Designing a minibinder against uridine phosphorylase

The target is bacterial uridine phosphorylase, an enzyme of pyrimidine salvage; the sequence here may cover just one domain. Its site combines a strand available for backbone pairing, a hydrophobic helix face alongside, and neighboring charged and polar residues.

Target sequence: MDCIIRVGTAGALAPELNVGEMFFAMGACTDSNYGHQYKMPAKFSAIADYGLLENAVRVSRENGFKFHVGNIYSADVFYDPSDSQMEWSRFGVKAVEMESFGLYLNAAVAGKRALTICTISDQLVHKVHASAEQRRSGFVNMMKVALEIA

Starting binder, 91 residues: MLYLLAIIPDEREGEPDLEVYIIRSDDGDVEDARRLLQQAPRRGRRDEDVEVIFREVREGDSDEFETERDAIEFLRDFVEDVMDDFFFRRR

Predicted complex (target, then binder):
Amino acid sequence: MDCIIRVGTAGALAPELNVGEMFFAMGACTDSNYGHQYKMPAKFSAIADYGLLENAVRVSRENGFKFHVGNIYSADVFYDPSDSQMEWSRFGVKAVEMESFGLYLNAAVAGKRALTICTISDQLVHKVHASAEQRRSGFVNMMKVALEIA
Amino acid sequence: MLYLLAIIPDEREGEPDLEVYIIRSDDGDVEDARRLLQQAPRRGRRDEDVEVIFREVREGDSDEFETERDAIEFLRDFVEDVMDDFFFRRR
């Protein structure tokens, strides 16, 4: 393969990200030991391909889609009753999902381009959640971006 | 070139969720992508076995898809059909 684009949903850790808006994961962080399978050094900068990211921004602007770009937390558990995932916001991390760190690491090891595109389905600060129709509409828009830039 | 879609149905707290991967390969080899997607753990996302839905489309492989635009339009329609079934018929 030459590139892989993940399309899915994410929770917002930052209050300015609204339900239904897009999020492009420029970087991903994790607190897991996922990299041990590659005998990776202790720390790794898991980042998106710049070209894919730049094109995702361009296409979104052309279509009038509201979007954000920033760092995402890839958690082992999406819903955490302890609310510990909110600590990541102190470090400027904007959203949470479960797959982006692994995707970016695997793509880097394989020498391939990767990008995660999300729609905000849960605003965790304001406790607002997307309807099924909002999620469907978000996927339609994300697929338009992903298929254009792939 | 080849496009591969991998669609992974999921559920969180009784609500439907969907994960989609779009893979492009200029040489038409996507076996490494299939392997990666089938081997990756999906922590906390599934209570049951869920099979990944794959759909391949090749530009110019047959009369069915003459241009890249034709292939992209087909993939868009396919995903919309899956989303309609998933979000309004999902159990």

The binder's second strand pairs with target C3, I5 and V7, while its third helix lies along target R136, F139, M143 and L147. All structures and outcomes here are computed, with no measured affinity behind them. Each mutant is made from, and compared with, the working design, meaning the best binder so far.

Binder R24 pairs with the backbone of target D2 and C3 and contacts A150. What does R to K at position 24 do?

Result: Predicted affinity holds steady, and R24 stays. Lysine makes the same contacts, suggesting that either long, positive side chain serves.

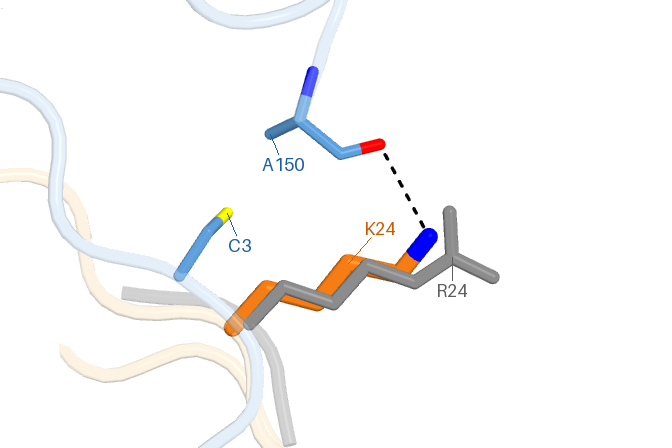
R to K at position 24, with the old side chain gray, the new one orange, and target C3 and A150 blue. Each close-up shows one of several predicted models, with close polar atoms joined by dashes; some don't hold up in repeat predictions, and the text doesn't count them.

Binder R45 forms a salt bridge with target E99 but sits near the target's positive R6. How does R to W at position 45 fare?

Result: Predicted affinity falls, so the edit is dropped. Tryptophan finds no lasting contact, and binder R43 stops packing against target D76. Losing the salt bridge probably outweighs any relief from repulsion.

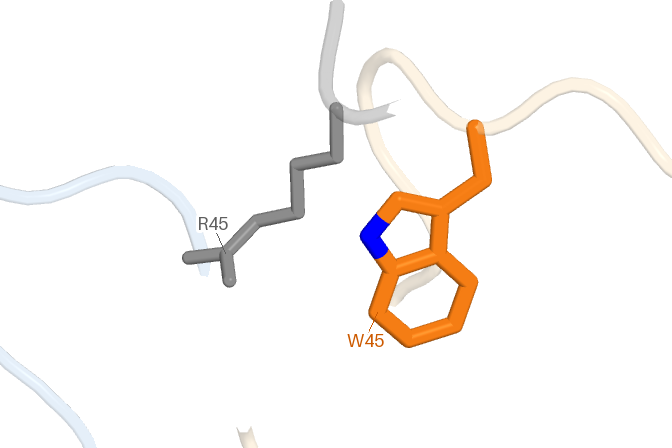
R to W at position 45, with the old binder overlaid on the new pose and no target residue near enough to draw.

Binder M83 rests against target F139 and V140. What follows from M to Y at position 83?

Result: The modelled interface improves, and this mutant becomes the working design. Tyrosine packs against target R136 and F139 and hydrogen-bonds to the R136 backbone. A ring with a polar tip plausibly suits this border of the hydrophobic patch.

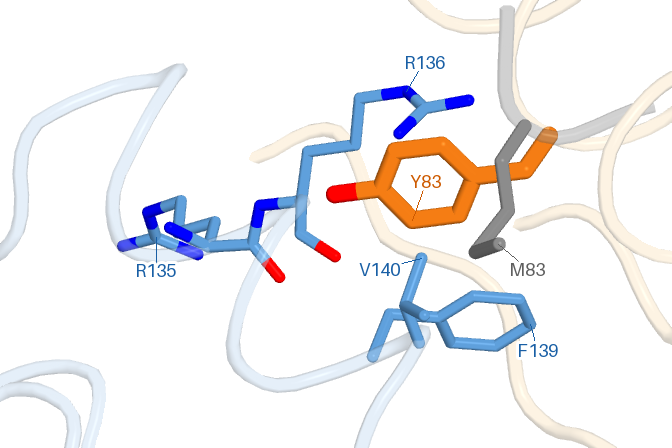
M to Y at position 83, beside target R135, R136, F139 and V140.

Binder S25 only grazes target D2. What happens with S to D at position 25?

Result: The mutant is a poorer predicted binder and is set aside. Aspartate hydrogen-bonds to the backbone of target M1, but brings negative charge near D2, which may cost more than the bond returns.

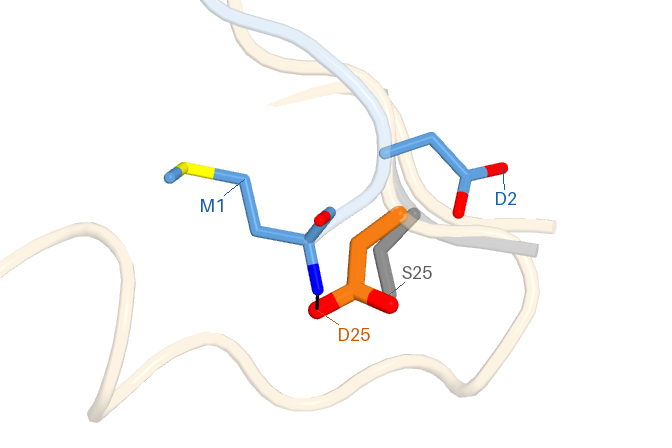
S to D at position 25, beside target M1 and D2.

Binder I23 leans on target I4. Does I to L at position 23 matter?

Result: The edit is predicted to diminish binding, so I23 remains. Leucine still touches target I4, and the contacts offer no explanation. Isoleucine's greater preference for strands may contribute.

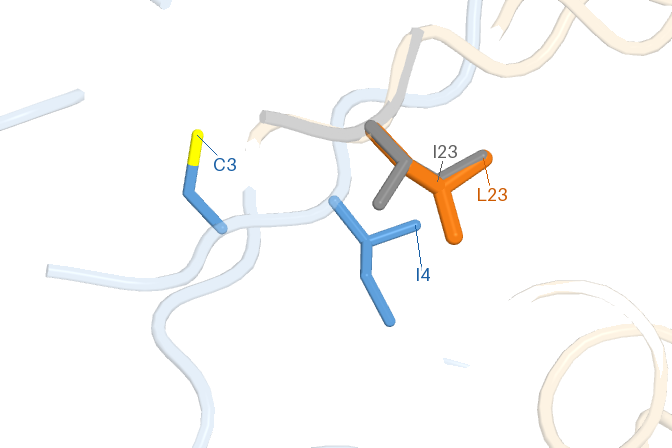
I to L at position 23, beside target C3 and I4.

Binder Q39 and G44 have no stable target partners, while I72 touches target L147. What comes of Q to L at position 39, G to A at position 44 and I to K at position 72?

Result: Predicted affinity rises, and all three edits enter the working design. L39 packs against target N106 and K112, and its backbone hydrogen-bonds to N106. K72 keeps the packing on target L147 and hydrogen-bonds to the backbone of L147, E148 and A150, plausibly capping that helix's end. A44 makes no lasting contact. The credit cannot be assigned to any one edit.

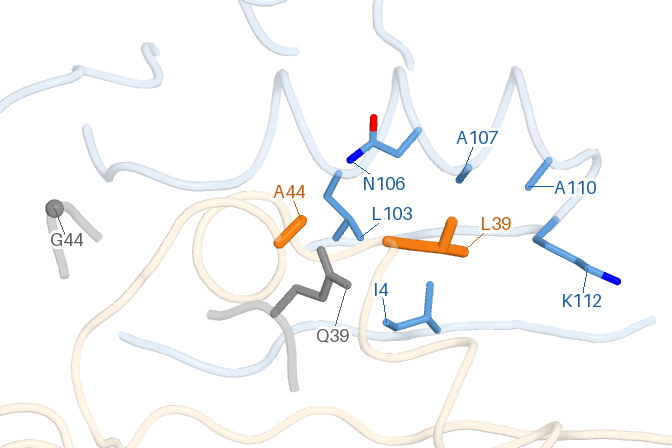
Q to L at position 39 and G to A at position 44, with the old binder overlaid on the new pose, near target N106, A110 and K112.

Binder I22 nestles among target V7, M143, A146 and L147. Binder L36 touches target D2 and K112, and binder R76 touches target L147 near the positive K144. What about I to V at position 22, L to Y at position 36 and R to L at position 76?

Result: Predicted binding is little changed, and the working design stands. V22 keeps its strand pairing but packs only against target A146. Y36 hydrogen-bonds to target D2 and K112, and L76 meets target M143, K144 and L147. Gains and losses may cancel.

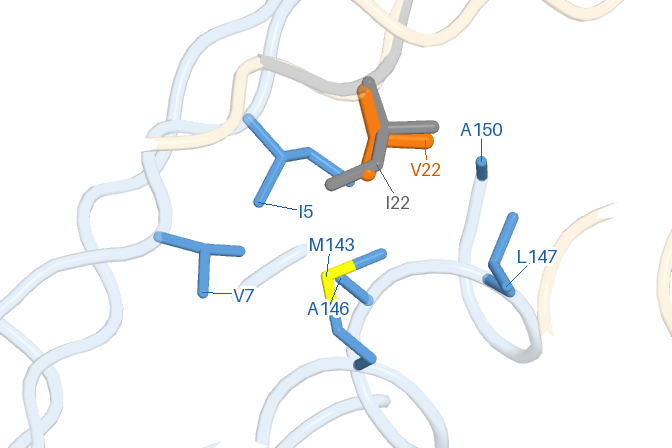
I to V at position 22, among target V7, M143, A146 and L147.

Binder E13 has no regular partner, L39 meets target N106 and K112, and binder V79 meets target F139 and M143. How do E to I at position 13, L to M at position 39 and V to L at position 79 fare?

Result: The modelled interface deteriorates, and none is kept. I13 reaches target F78 and M98, M39 trades target K112 for A110, and L79 keeps the same partners. Binder I22 loses target M143, perhaps through crowding by L79, though no edit is isolated.

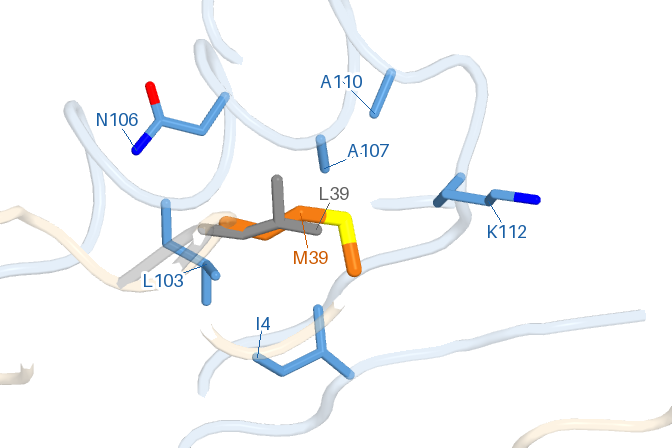
L to M at position 39, near target N106, A110 and K112.

Binder E19 forms a salt bridge with target R6, close to the target's negative E99. What does E to D at position 19 bring?

Result: Predicted affinity stays level, and E19 is retained. Aspartate preserves both the bridge and the nearby like charge, so length seems to matter little.

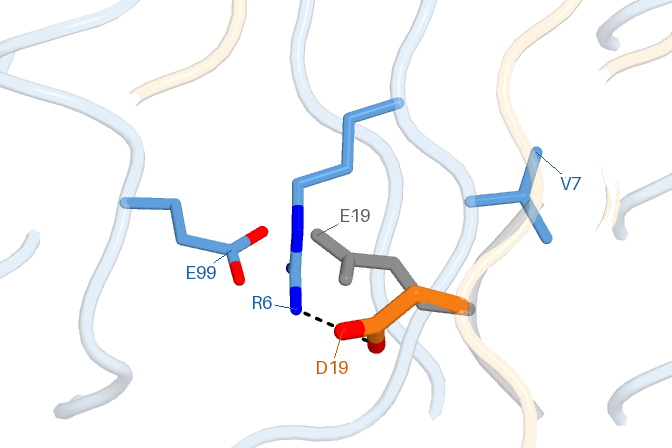
E to D at position 19, beside target R6, V7 and E99.

Binder S25 brushes target D2, binder P41 sits against target Y34, E99, G102 and L103, and binder Y83 engages target R136 and F139. What follows from S to D at position 25, P to A at position 41 and Y to I at position 83?

Result: The mutant is a comparable predicted binder and is not adopted. D25 approaches the like charge of target D2, and A41 loses proline's contacts. I83 gives up the hydrogen bond but covers target R136, F139 and V140. New packing, including binder L18 against target F139, may offset the losses.

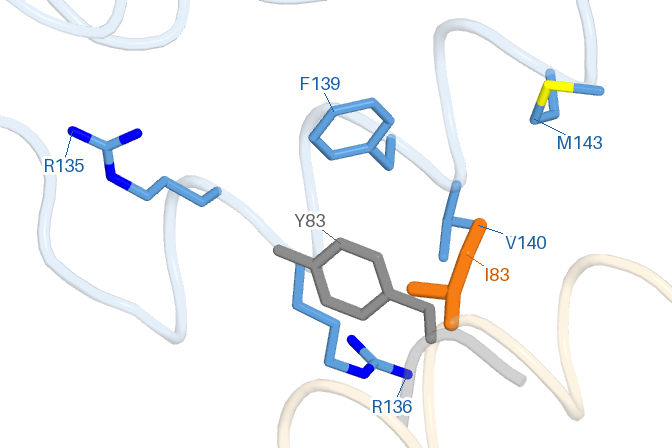
Y to I at position 83, beside target R136, F139 and V140.

Binder I22 fits among target V7, M143, A146 and L147, binder L36 meets target D2 and K112, and binder Q38 skims target N106. What happens with I to F at position 22, L to F at position 36 and Q to M at position 38?

Result: Together they are predicted to diminish binding and are discarded. F22 packs against target L147 and A150, leaving V7, M143 and A146. F36 spreads across target I4 and the N106 helix, while M38 finds no partner. The ring at 22 may fit poorly, though the other edits could contribute.

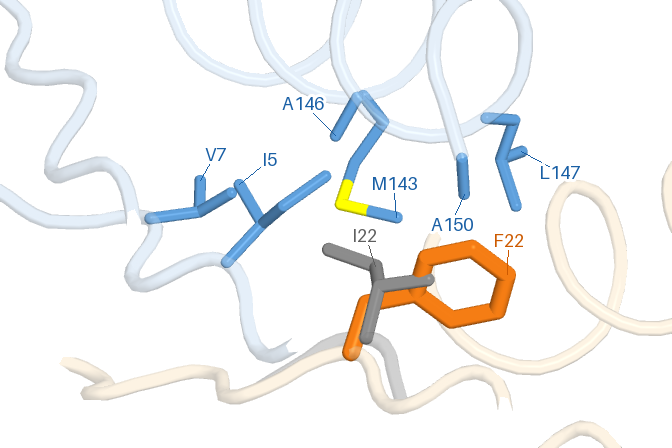
I to F at position 22, near target V7, M143, L147 and A150.

Binder E15 and L37 lightly touch target R135 and I4, respectively, and binder Y83 engages target R136 and F139. What about E to Q at position 15, L to S at position 37 and Y to W at position 83?

Result: The modelled interface is about as good, so nothing carries forward. Q15 and S37 remain peripheral. W83 lacks the hydrogen bond but covers target R135, R136 and F139, so broader packing may compensate.

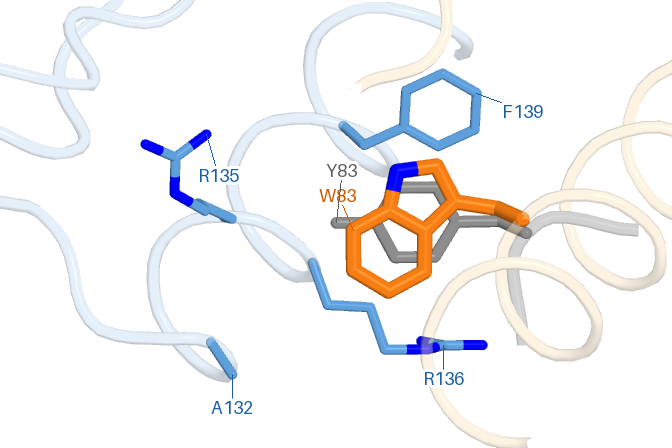
Y to W at position 83, beside target R135, R136 and F139.

Binder E19 still pairs with target R6 near E99. What does removing its charge, through E to Q at position 19, do?

Result: Predicted affinity hardly moves, and E19 stays. Glutamine only skims target R6, V7 and E99. Attraction and repulsion disappear together, which may explain the tie.

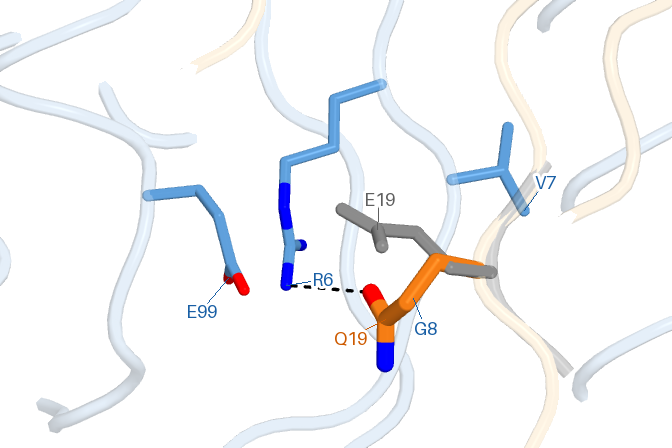
E to Q at position 19, beside target R6, V7 and E99.

Binder V20 pairs with target V7 and touches F139 and M143. Binder L39 meets target N106 and K112, and binder L75 meets target L147. How do V to F at position 20, L to F at position 39 and L to Y at position 75 fare?

Result: Predicted affinity falls sharply, and the working design stands. The binder shifts on the target. F20 loses target M143, F39 moves to target Y34 and G102, and Y75 stays on target L147. The rings together are probably too bulky for the original fit.

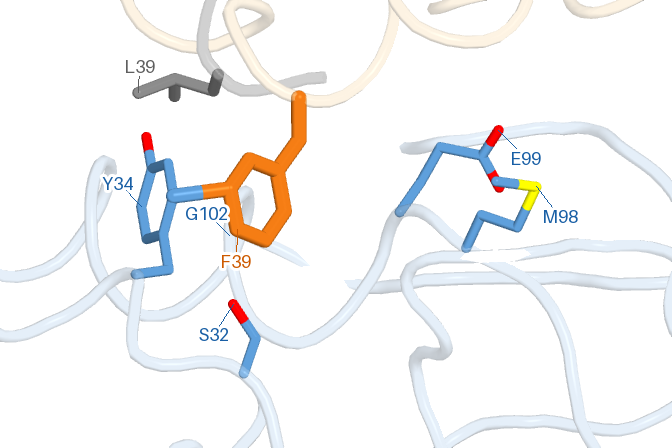
L to F at position 39, with the old binder overlaid on the new pose, near target Y34, E99 and G102.

Binder R12 lies against target F78. What comes of R to F at position 12?

Result: Predicted binding is much the same, and R12 remains. Phenylalanine also rests on target F78, apparently offering no advantage over arginine.

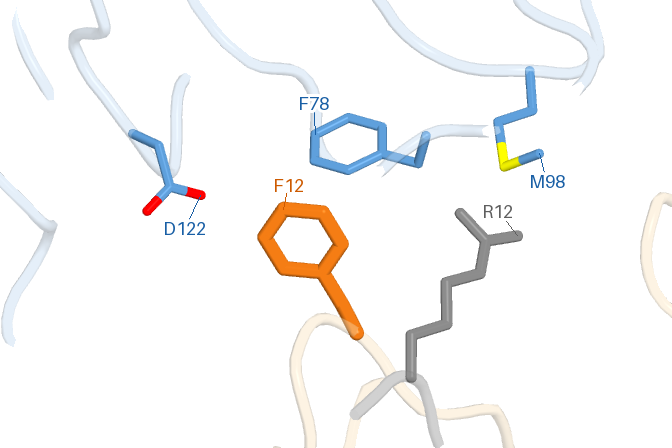
R to F at position 12, near target F78, M98 and D122.

Binder I22 contacts target V7, M143, A146 and L147, binder Q38 grazes target N106, and binder L39 meets target N106 and K112. What happens with I to W at position 22, Q to Y at position 38 and L to I at position 39?

Result: This is a poorer predicted binder and is not kept. W22 hydrogen-bonds to the backbone of target A146 but loses V7 and M143. Y38 has no stable partner, and I39 touches target N106 without the backbone hydrogen bond. Poorer fit at 22 or 39 could be responsible.

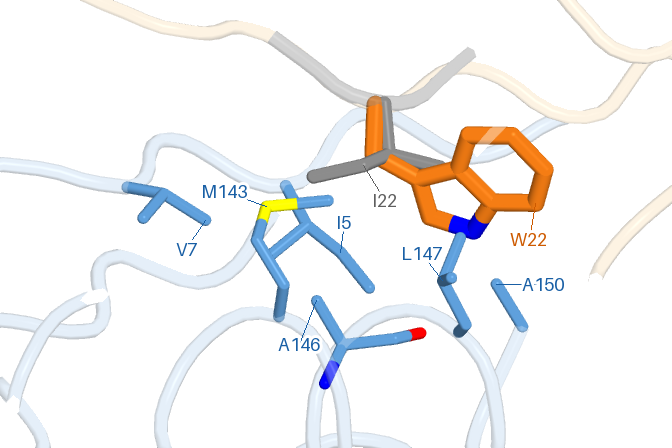
I to W at position 22, near target I5, A146, L147 and A150.

The best design overall carries Q to L at position 39, G to A at position 44, I to K at position 72 and M to Y at position 83. It is a far better predicted binder than the start, with a confidently modelled interface.

Final sequence: MLYLLAIIPDEREGEPDLEVYIIRSDDGDVEDARRLLQLAPRRARRDEDVEVIFREVREGDSDEFETERDAKEFLRDFVEDVYDDFFFRRR

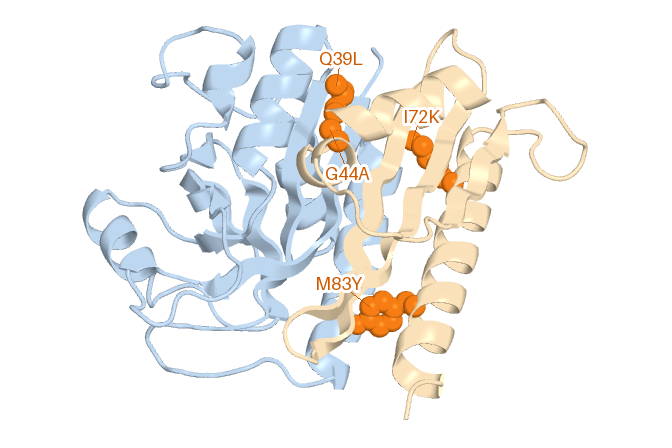
The final complex, with the target pale blue, the binder pale orange, and side chains that differ from the start as orange spheres.

What, then, does this target want? The predictions favor a binder strand paired with target C3, I5 and V7, carrying compact, branched side chains: valine at 20 and isoleucine at 22 and 23. Along the target's R136 to L147 helix, they favor hydrophobic binder residues at 75 and 79, and tyrosine over methionine at 83, where isoleucine and tryptophan are tolerated alongside other edits. Binder L39, A44 and K72 are favored as a set, with leucine against target N106 and lysine at the target helix's end. Binder positions 12, 19 and 24 accept the alternatives tried.

The predictions disfavor tryptophan at binder position 45, leucine at 23 and, as a lone edit, aspartate at 25. Every mutant with an aromatic ring at 20 or 22 also loses predicted affinity, although each carries other edits too.